# Substitutions at an antibody interface with a VOC domain-containing protein

Our target was a VOC domain-containing protein from Bacillales.

Target sequence: MSKVLRFELQVPNPEEAIQFYTNSFGWKFEKMPGPHDYWFIITGESDRPGIDGGLMKSPDGATRTTNSIEVPSVDEYINKVTENGGQVVVPKTAIPNMGYFAYCIDNQGLLFGVCEENIEA

Starting antibody Fv, numbered sequentially along each chain: VH: QVQLQQSGPRLVRPSQTLSLTCAISGDSITNSDYAWSWIRQSPSRGLEWLGRTYVGSSGSNDYAVSVKSRITVNPDTSRNQFTLQLNSVTPEDTALYYCAREELDLLFNVPRGFDYWGQGTLVTVSS VL: QSALTQPASVSGSPGQSITISCTGTSSDVSTVYFANWYQQHPDKAPKVLLYEVNKRPSGVSSRFSGSKSGNTASLTISGLQAEDQADYHCSSLEDQWTTVFGGGTKLTVL

This is the structural model for those sequences.
């Protein structure tokens, strides 16, 4: 079984979202290094039940929330997704020194992510 | 019908900057369904994608690791064109250079392929 | 190491079918979901034949078809014609942003 590791927010204006969630809920945002803007969202203390998230600019202007499912292997699980009627929409991509991710849609078109922890990425 | 028309010098000296322009007709550079790329071709390396710009929908350009420190792709929305700048060229940069339009998927702007190509510009880097 | 491997050359006779392979690395299967194929005649720009493994743009003959197995995408040309003599390139995505090409395959029609 594989758990949802994080939620992700896709919004037209990340800076406005950062301001909104910081002011409304006290969330903290850490911008990750790299050529494309992405923020890790800390929603509370690590010793409390709950989940942290991610924030990115919506590429199509639509607002959405997705789940990112932690898996042992992105390669293995994107094959399972496609064998069960889903589709890969973003290829396996490395986050240096952290792991890999991909994005898929399920057999009904619901967008979700898969991720793999791997410090050798 | 979409057409990509290339221009620029064909001879560049080592250590100088290679600059090429791609003019777009039949589409707008700001069309969010597409990205605009430069690709080169040589006998030793075959086809090699260099970089792309997203004017209509995304923020950052993407560049191939091999040229990332030397390349810039600049859109010019007022003239409906985009340029390649490749700094500090060497004879290894001698190639046939193409611009191309690249279809993007709707959700993540993931590149899907190059549906229209310019005519090509052979650039020689030599003393 | 090259991200995509193609045979350097293939040949066939008119009317036959031929297949050109494009193989990614053994530990990265993403190539077989994002493979594209281009035809290039001498002194011409490449022309897209297939995208996303097996999708054919309008105006491309149904003699060109695509398939995948494991970490290999394949282009099949059926009913081979003299005009099919050209170079064939595959491309794919190495990650979300990075496009890579195979080395190209020269097809000779005998």
């Amino acid at each position: 079984m594989s758990k949802v590791l994080r939620f992700e927010l896709q919004v037209p204006n990340p800076e406005e979202a950062i301001q909104f969630y910081t002011n409304s809920f006290g969330w903290k945002f850490e911008k990750m290094p790299g050529p494309h803007d992405y923020w890790f969202i800390i929603t509370g203390e690590s010793d409390r039940p709950g989940i942290d998230g991610g924030l990115m600019k919506s590429p199509d202007g639509a607002t959405r929330t997705t789940n990112s499912i932690e898996v042992p292997s992105v390669d293995e699980y994107i094959n399972k997704v496609t064998e069960n009627g889903g589709q890969v929409v973003v290829p396996k991509t490395a986050i240096p020194n952290m792991g890999y991710f991909a994005y898929c849609i399920d057999n009904q078109g619901l967008l979700f992510g898969v991720c793999e922890e791997n410090i050798e990425a | 019908q979409v057409q990509l028309q290339q221009s620029g010098p064909r001879l560049v000296r080592p250590s100088q900057t290679l600059s090429l322009t791609c003019a777009i007709s039949g589409d707008s550079i700001t069309n969010s369904d597409y990205a605009w790329s430069w690709i080169r071709q040589s006998p030793s390396r075959g086809l090699e994608w260099l970089g792309r710009t997203y004017v209509g929908s995304s923020g950052s350009n993407d560049y191939a690791v091999s040229v990332k420190s030397r390349i810039t792709v600049n859109p010019d929305t007022s003239r409906n064109q985009f340029t390649l700048q490749l700094n500090s060229v060497t004879p290894e940069d001698t190639a046939l250079y193409y611009c191309a339009r690249e279809e993007l998927d709707l959700l993540f702007n993931v590149p899907r392929g190059f549906d229209y190509w310019g005519q090509g510009t052979l650039v020689t880097v030599s003393s | 190491q090259s991200a995509l491997t193609q045979p350097a050359s293939v040949s066939g006779s008119p009317g036959q079918s031929i297949t050109i392979s494009c193989t990614g690395t053994s530990s990265d299967v993403s190539t077989v979901y994002f493979a594209n194929w281009y035809q290039q005649h001498p002194d011409k720009a490449p022309k897209v034949l297939l995208y996303e493994v097996n999708k054919r743009p309008s105006g491309v003959s149904s003699r060109f078809s695509g398939s995948k197995s494991g970490n290999t995408a394949s282009l099949t040309i059926s009913g081979l014609q003299a005009e099919d003599q050209a170079d064939y390139h595959c491309s794919s995505l190495e990650d979300q942003w990075t496009t890579v090409f195979g080395g190209g395959t020269k097809l000779t029609v005998l």

Nothing here was measured; every structure and every effect was predicted.

## The third loops and light CDR1

We began trial 1 with heavy N109->M and light W97->T, a pair predicted to be strongly deleterious. Heavy N109 had hydrogen-bonded to the backbone of target P59, while light W97 lay against target H36 and T93. The variant could not be placed reliably. Methionine cannot donate that bond and threonine lacks tryptophan's broad ring, so either loss may have mattered.

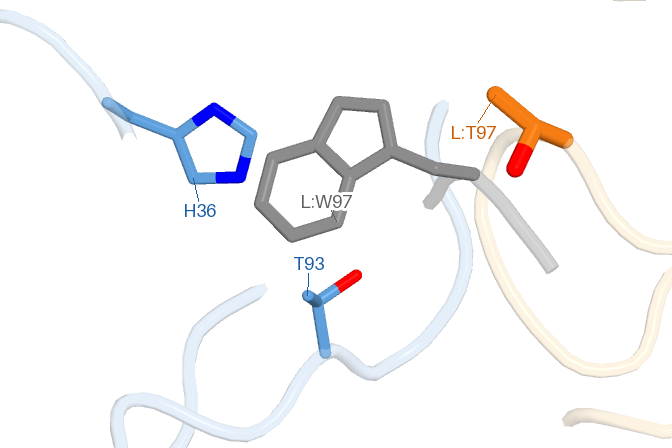
Light W97->T beside target H36 and T93, with the old side chain gray, the new one orange and the target blue. In every panel, a dashed line is a polar contact in that particular model; a bond that most other predictions lack is treated as absent in the text.

Trial 2, light D95->L with light Q96->I, was computed to be highly unfavorable. Both original residues had rested on target T93, and light Q96 also touched target V90 and bonded to T93 through its own backbone. No dependable pose emerged. Perhaps branched hydrocarbons fitted poorly around that polar threonine.

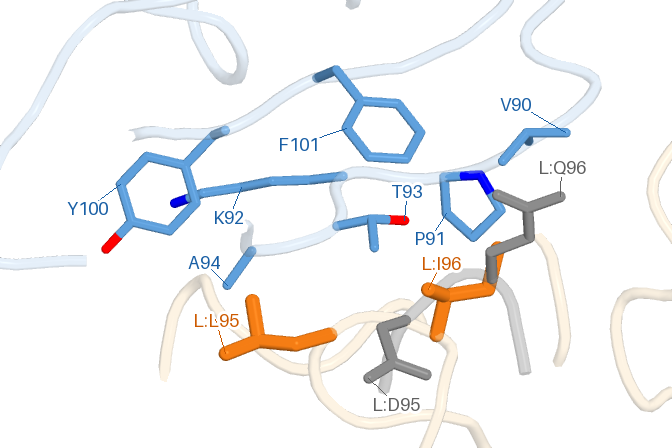
Light Q96->I and D95->L, with target V90, P91, K92 and T93.

Trial 3 combined heavy F108->D, light Y33->I and light W97->L, and the predicted effect was severely deleterious. Heavy F108 had covered target V89, V90, Y103 and L111, an unpromising place for a charge. Light Y33 had packed on target I78, T82 and V88. With three aromatic rings gone and no trustworthy structure, we could not apportion the damage.

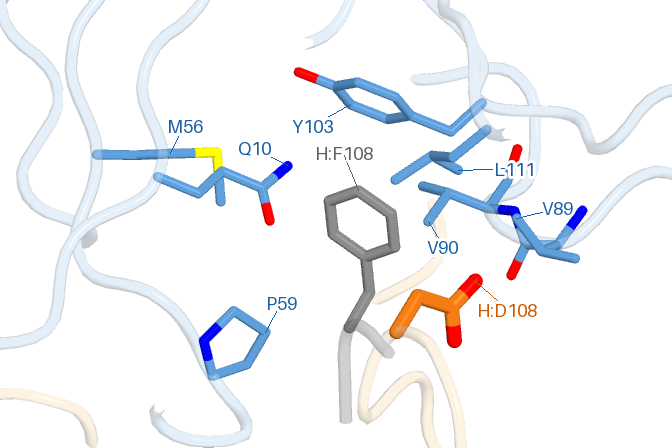
Heavy F108->D laid onto the earlier design's pose, near target V89, V90, Y103 and L111.

In trial 4, light S30->D, F34->L and Q96->D were computed to be very unfavorable. Light S30 had touched target P91 and bonded to the backbone of target K92, while light F34 lay along target V88 through P91. The new arrangement was uncertain, but two added carboxylates and a lost ring plausibly suited this largely nonpolar stretch badly.

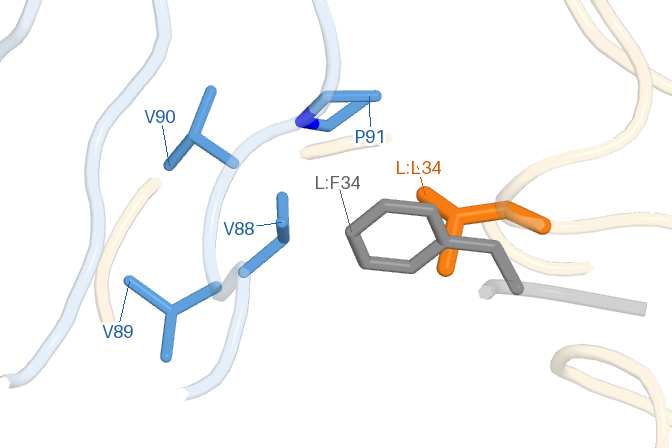
Light F34->L alongside target V88, V89, V90 and P91.

Trial 5 brought heavy S57->E and V110->Y, predicted to be strongly deleterious. Heavy S57 had no lasting contact, whereas heavy V110 sat on target V90. Tyrosine may have been too bulky there, although without a reliable pose we could not exclude an effect of the glutamate.

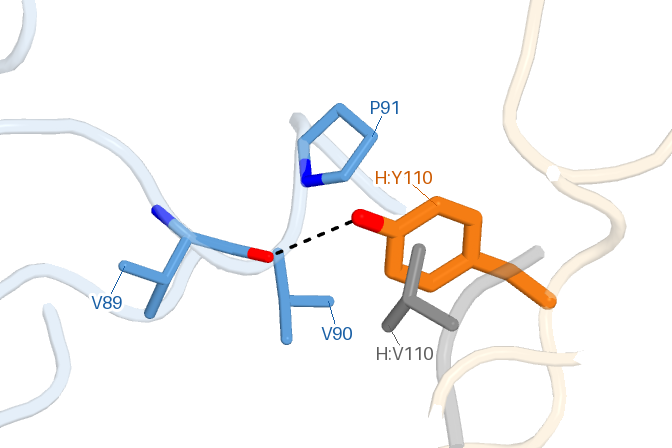
Heavy V110->Y near target V89, V90 and P91.

## Light CDR1 and the target helix

For trial 6, light D28->E and Y33->F, the computed result was highly unfavorable. Light D28 had been close to the like charge of target D75, and glutamate kept that charge. Light Y33 had hydrogen-bonded to target N79 and T82, which phenylalanine, lacking the hydroxyl, cannot do. That loss was a plausible cause, but the variant had no well-defined pose to inspect.

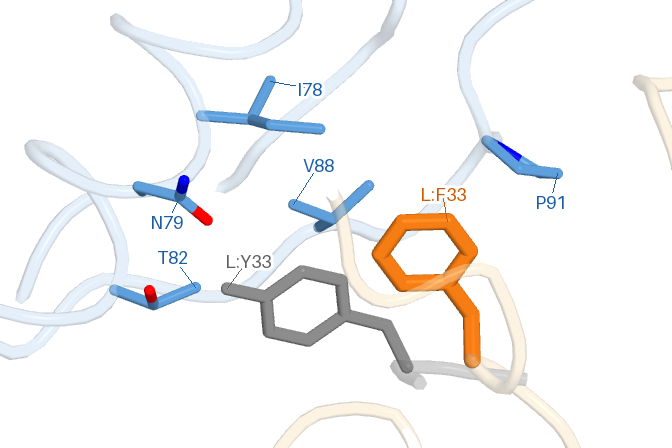
Light Y33->F with target I78, N79, T82 and V88.

Trial 7 paired heavy N109->Q with light D28->I and was predicted to be neutral. The glutamine only grazed target P59, where asparagine had made a hydrogen bond. The isoleucine removed the like charge near target D75 but found no steady partner, and light V29 stopped packing on D75. Small gains and losses may have cancelled. The starting design remained the running best.

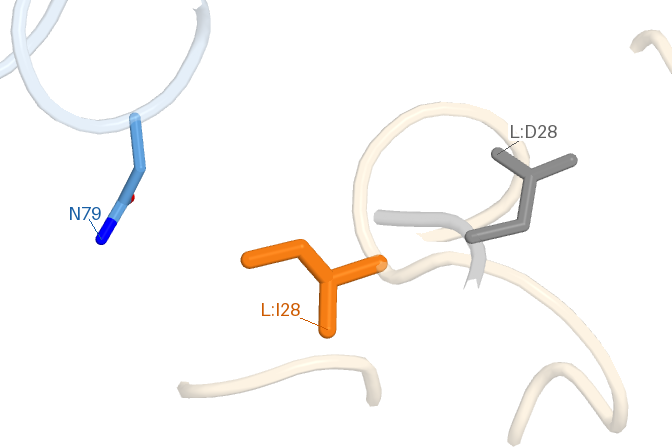
Light D28->I near target N79, with the old binder laid onto the new pose.

## Heavy CDR3 and its neighbors

In trial 8, heavy S57->G and L107->R were predicted to be beneficial, and both entered the running best. Heavy position 57 made no steady contact before or after. Arginine brushed target P59, D60 and R64 as leucine had, but no longer target L111. Elsewhere, heavy S60 gained packing on target P35, while heavy F108 lost target Y103 and heavy N109 lost its bond to target P59. These contacts did not clearly explain the gain.

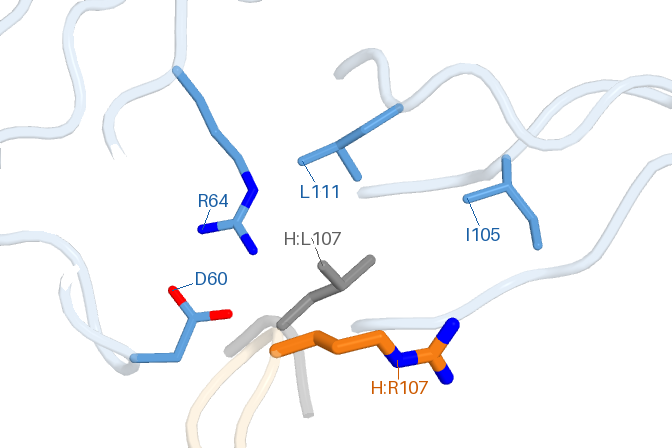
Heavy L107->R with target D60, R64, I105 and L111.

Trial 9 added heavy F108->I, light E94->D and light D95->E, computed to be very unfavorable against that running best. Heavy F108 had packed on target V89 and L111, light E94 had skimmed target K92, and light D95 had rested on target T93. No pose could be trusted afterward. Since charge and hydrophobic character were preserved, shape and reach probably mattered.

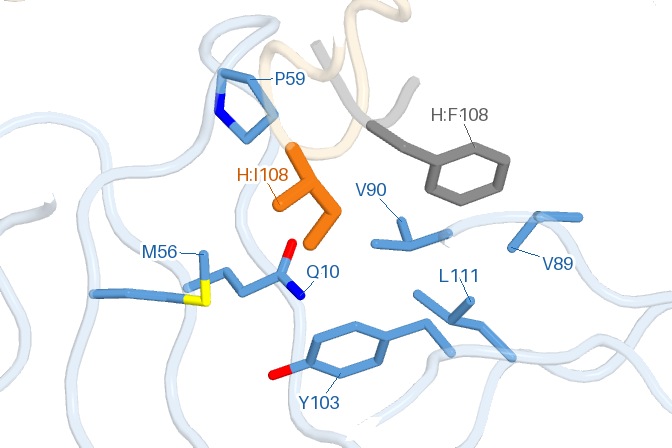
Heavy F108->I among target V89, V90, Y103 and L111.

Heavy D105->N and light V29->K, in trial 10, were computed to be favorable and were carried forward. Neither residue at heavy position 105 held a contact. Light V29 had packed on target D75 and I78 and bonded to D75 through its own backbone, none of which lysine kept. Heavy S60 also lost a bond to the backbone of target P35. Direct contacts offered no explanation, though a more positive binder might have suited nearby target acids.

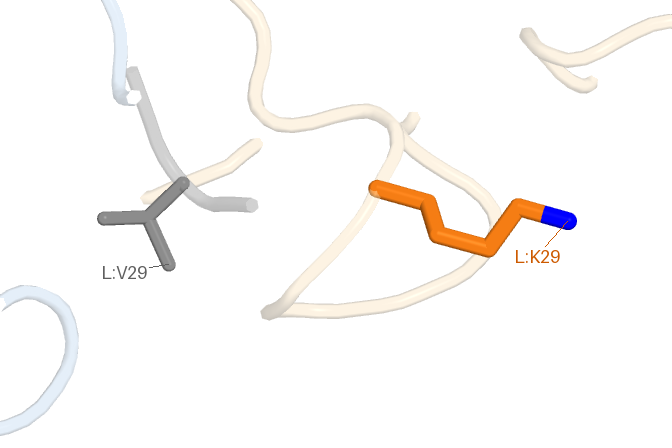
Light V29->K with the old binder laid onto the new pose and no target residue close enough to draw.

Trial 11, heavy R107->G with light D95->Y, was predicted to be severely deleterious. Heavy R107 had stood near the like charge of target R64, and light D95 had packed on target T93. Despite removing that repulsion, the variant found no convincing placement. Glycine may have loosened its loop, or tyrosine may have crowded the threonine.

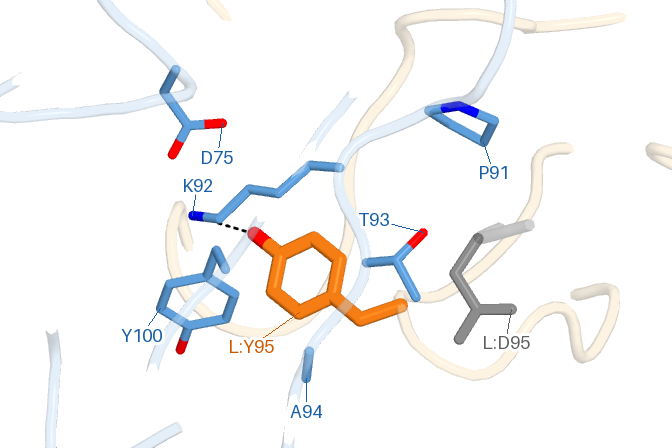
Light D95->Y near target P91, K92, T93 and Y100.

## Around the target's valine strand

With light S27->Y and F34->E, trial 12 was predicted to be neutral, so neither substitution was kept. Light position 27 lost its faint contact with target D75. Light F34, by then packing only on target V89, gave way to a glutamate that hydrogen-bonded to target Q87. Light Y33 gained packing on V89 and a bond to its backbone, and heavy S60 regained its bond to target P35. These gains may have offset the missing ring.

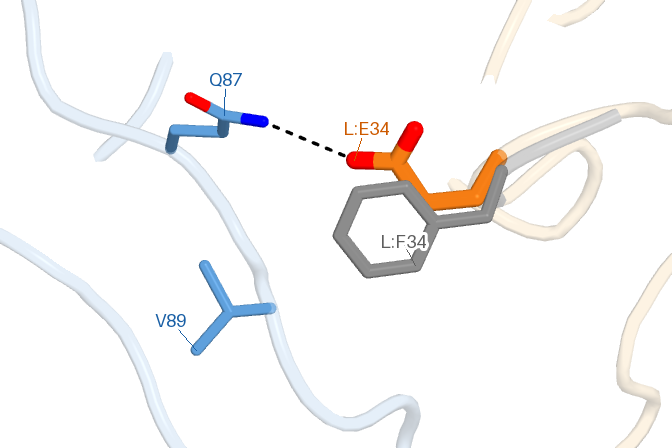
Light F34->E with target Q87 and V89.

Trial 13 introduced heavy Y54->T, heavy V110->I and light S30->N. The trio was predicted to be beneficial and joined the running best. Heavy I110 kept valine's contact with target V90, and light N30 packed on target I78 and V88, where serine had by then held nothing steadily. Heavy position 54 left target H36 and heavy D62 took it up, while light W97 lost target T93. Fuller packing along the strand may have helped, though no single substitution could be credited.

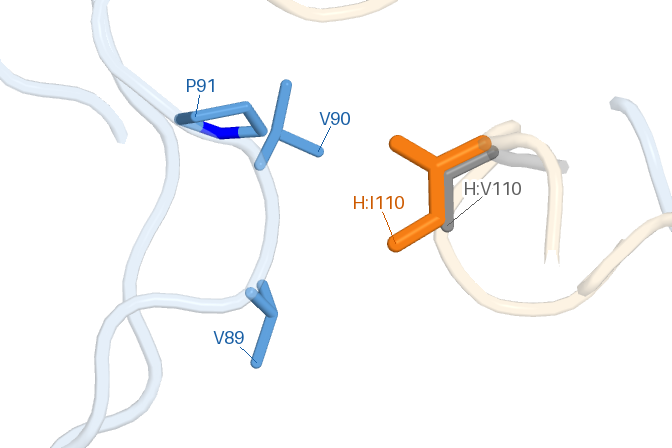
Heavy V110->I beside target V89, V90 and P91.

## The target loops at H36 and D60

In trial 14, heavy G57->L, heavy R107->M and light W97->P were computed to be strongly unfavorable. Heavy G57 had only brushed target K57, and heavy R107 had skimmed target D60, R64 and G109. Light W97 had both packed on and hydrogen-bonded to target H36. The new pose was unresolved, but proline lacks the indole behind those interactions and might also have distorted the loop.

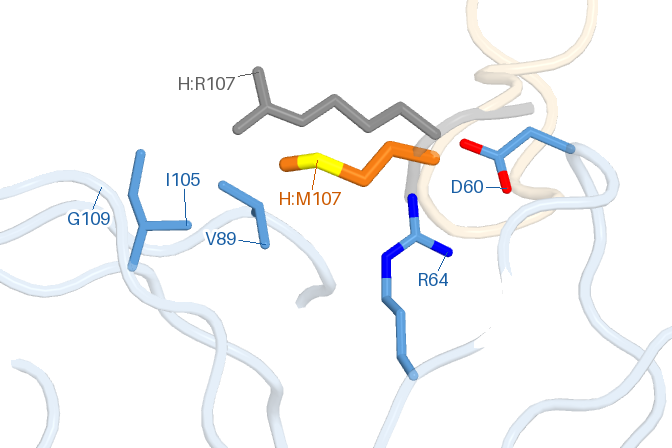
Heavy R107->M laid onto the earlier design's pose, near target D60, R64 and G109.

For trial 15, heavy R107->W and light Y33->V, the predicted effect was highly deleterious. Arginine had lightly touched the charged patch at target D60 and R64, while light Y33 had packed on target T82 and V88. Lacking a credible pose, we could only infer that tryptophan was too bulky, valine too short, or both.

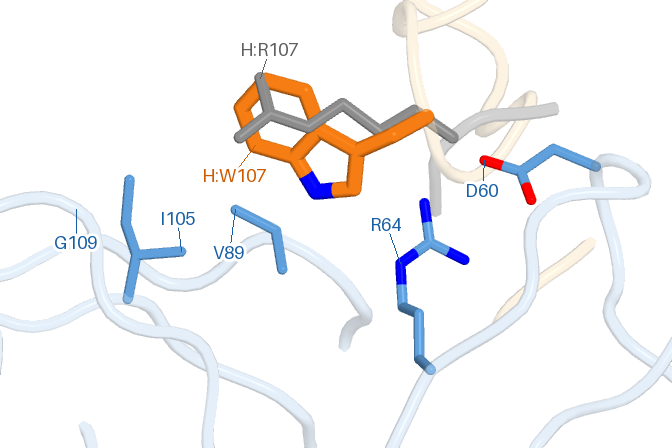
Heavy R107->W with target D60, R64, I105 and G109.

## The interface as a whole

The overall best came from trial 13. It carried heavy Y54->T, S57->G, D105->N, L107->R and V110->I, with light V29->K and S30->N. Together these were computed to be strongly favorable relative to the start, and the interface was confidently modelled.

Final design: VH: QVQLQQSGPRLVRPSQTLSLTCAISGDSITNSDYAWSWIRQSPSRGLEWLGRTTVGGSGSNDYAVSVKSRITVNPDTSRNQFTLQLNSVTPEDTALYYCAREELNLRFNIPRGFDYWGQGTLVTVSS VL: QSALTQPASVSGSPGQSITISCTGTSSDKNTVYFANWYQQHPDKAPKVLLYEVNKRPSGVSSRFSGSKSGNTASLTISGLQAEDQADYHCSSLEDQWTTVFGGGTKLTVL

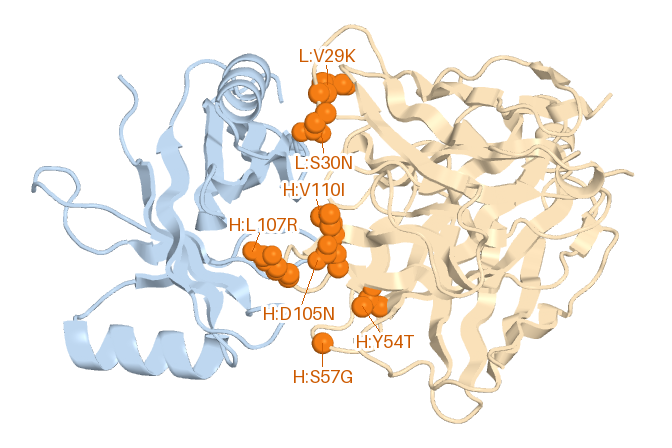
The final complex, with the target pale blue, the binder pale orange and side chains that differ from the start as orange spheres.

So what did this target want? The predictions favored nonpolar cover for target V88 through P91 and its surroundings. Aromatic heavy F108 lay on target V89, I105 and L111, and aliphatic heavy I110 on target V90. Light L93 met target P91, and light F34 spanned target V89 through P91, although its ring was dispensable in one pairing. Toward the helix, they favored tyrosine at light 33, on target T82 and V88, with a compact asparagine at light 30.

Around that core, they favored side chains able to combine packing with polarity: light D95 and Q96 at target T93, and light W97 with heavy S60 and D62 at target H36. Heavy L106 and N109 covered target P59.

Because substitutions always came in groups, the warnings were shared. The predictions disfavored every combination that replaced heavy F108 or R107, or light Y33, D95, Q96 or W97, as well as the one that put tyrosine at heavy 110. They favored leaving those residues alone, enlarging heavy 110 only modestly, and making changes at the rim of the interface.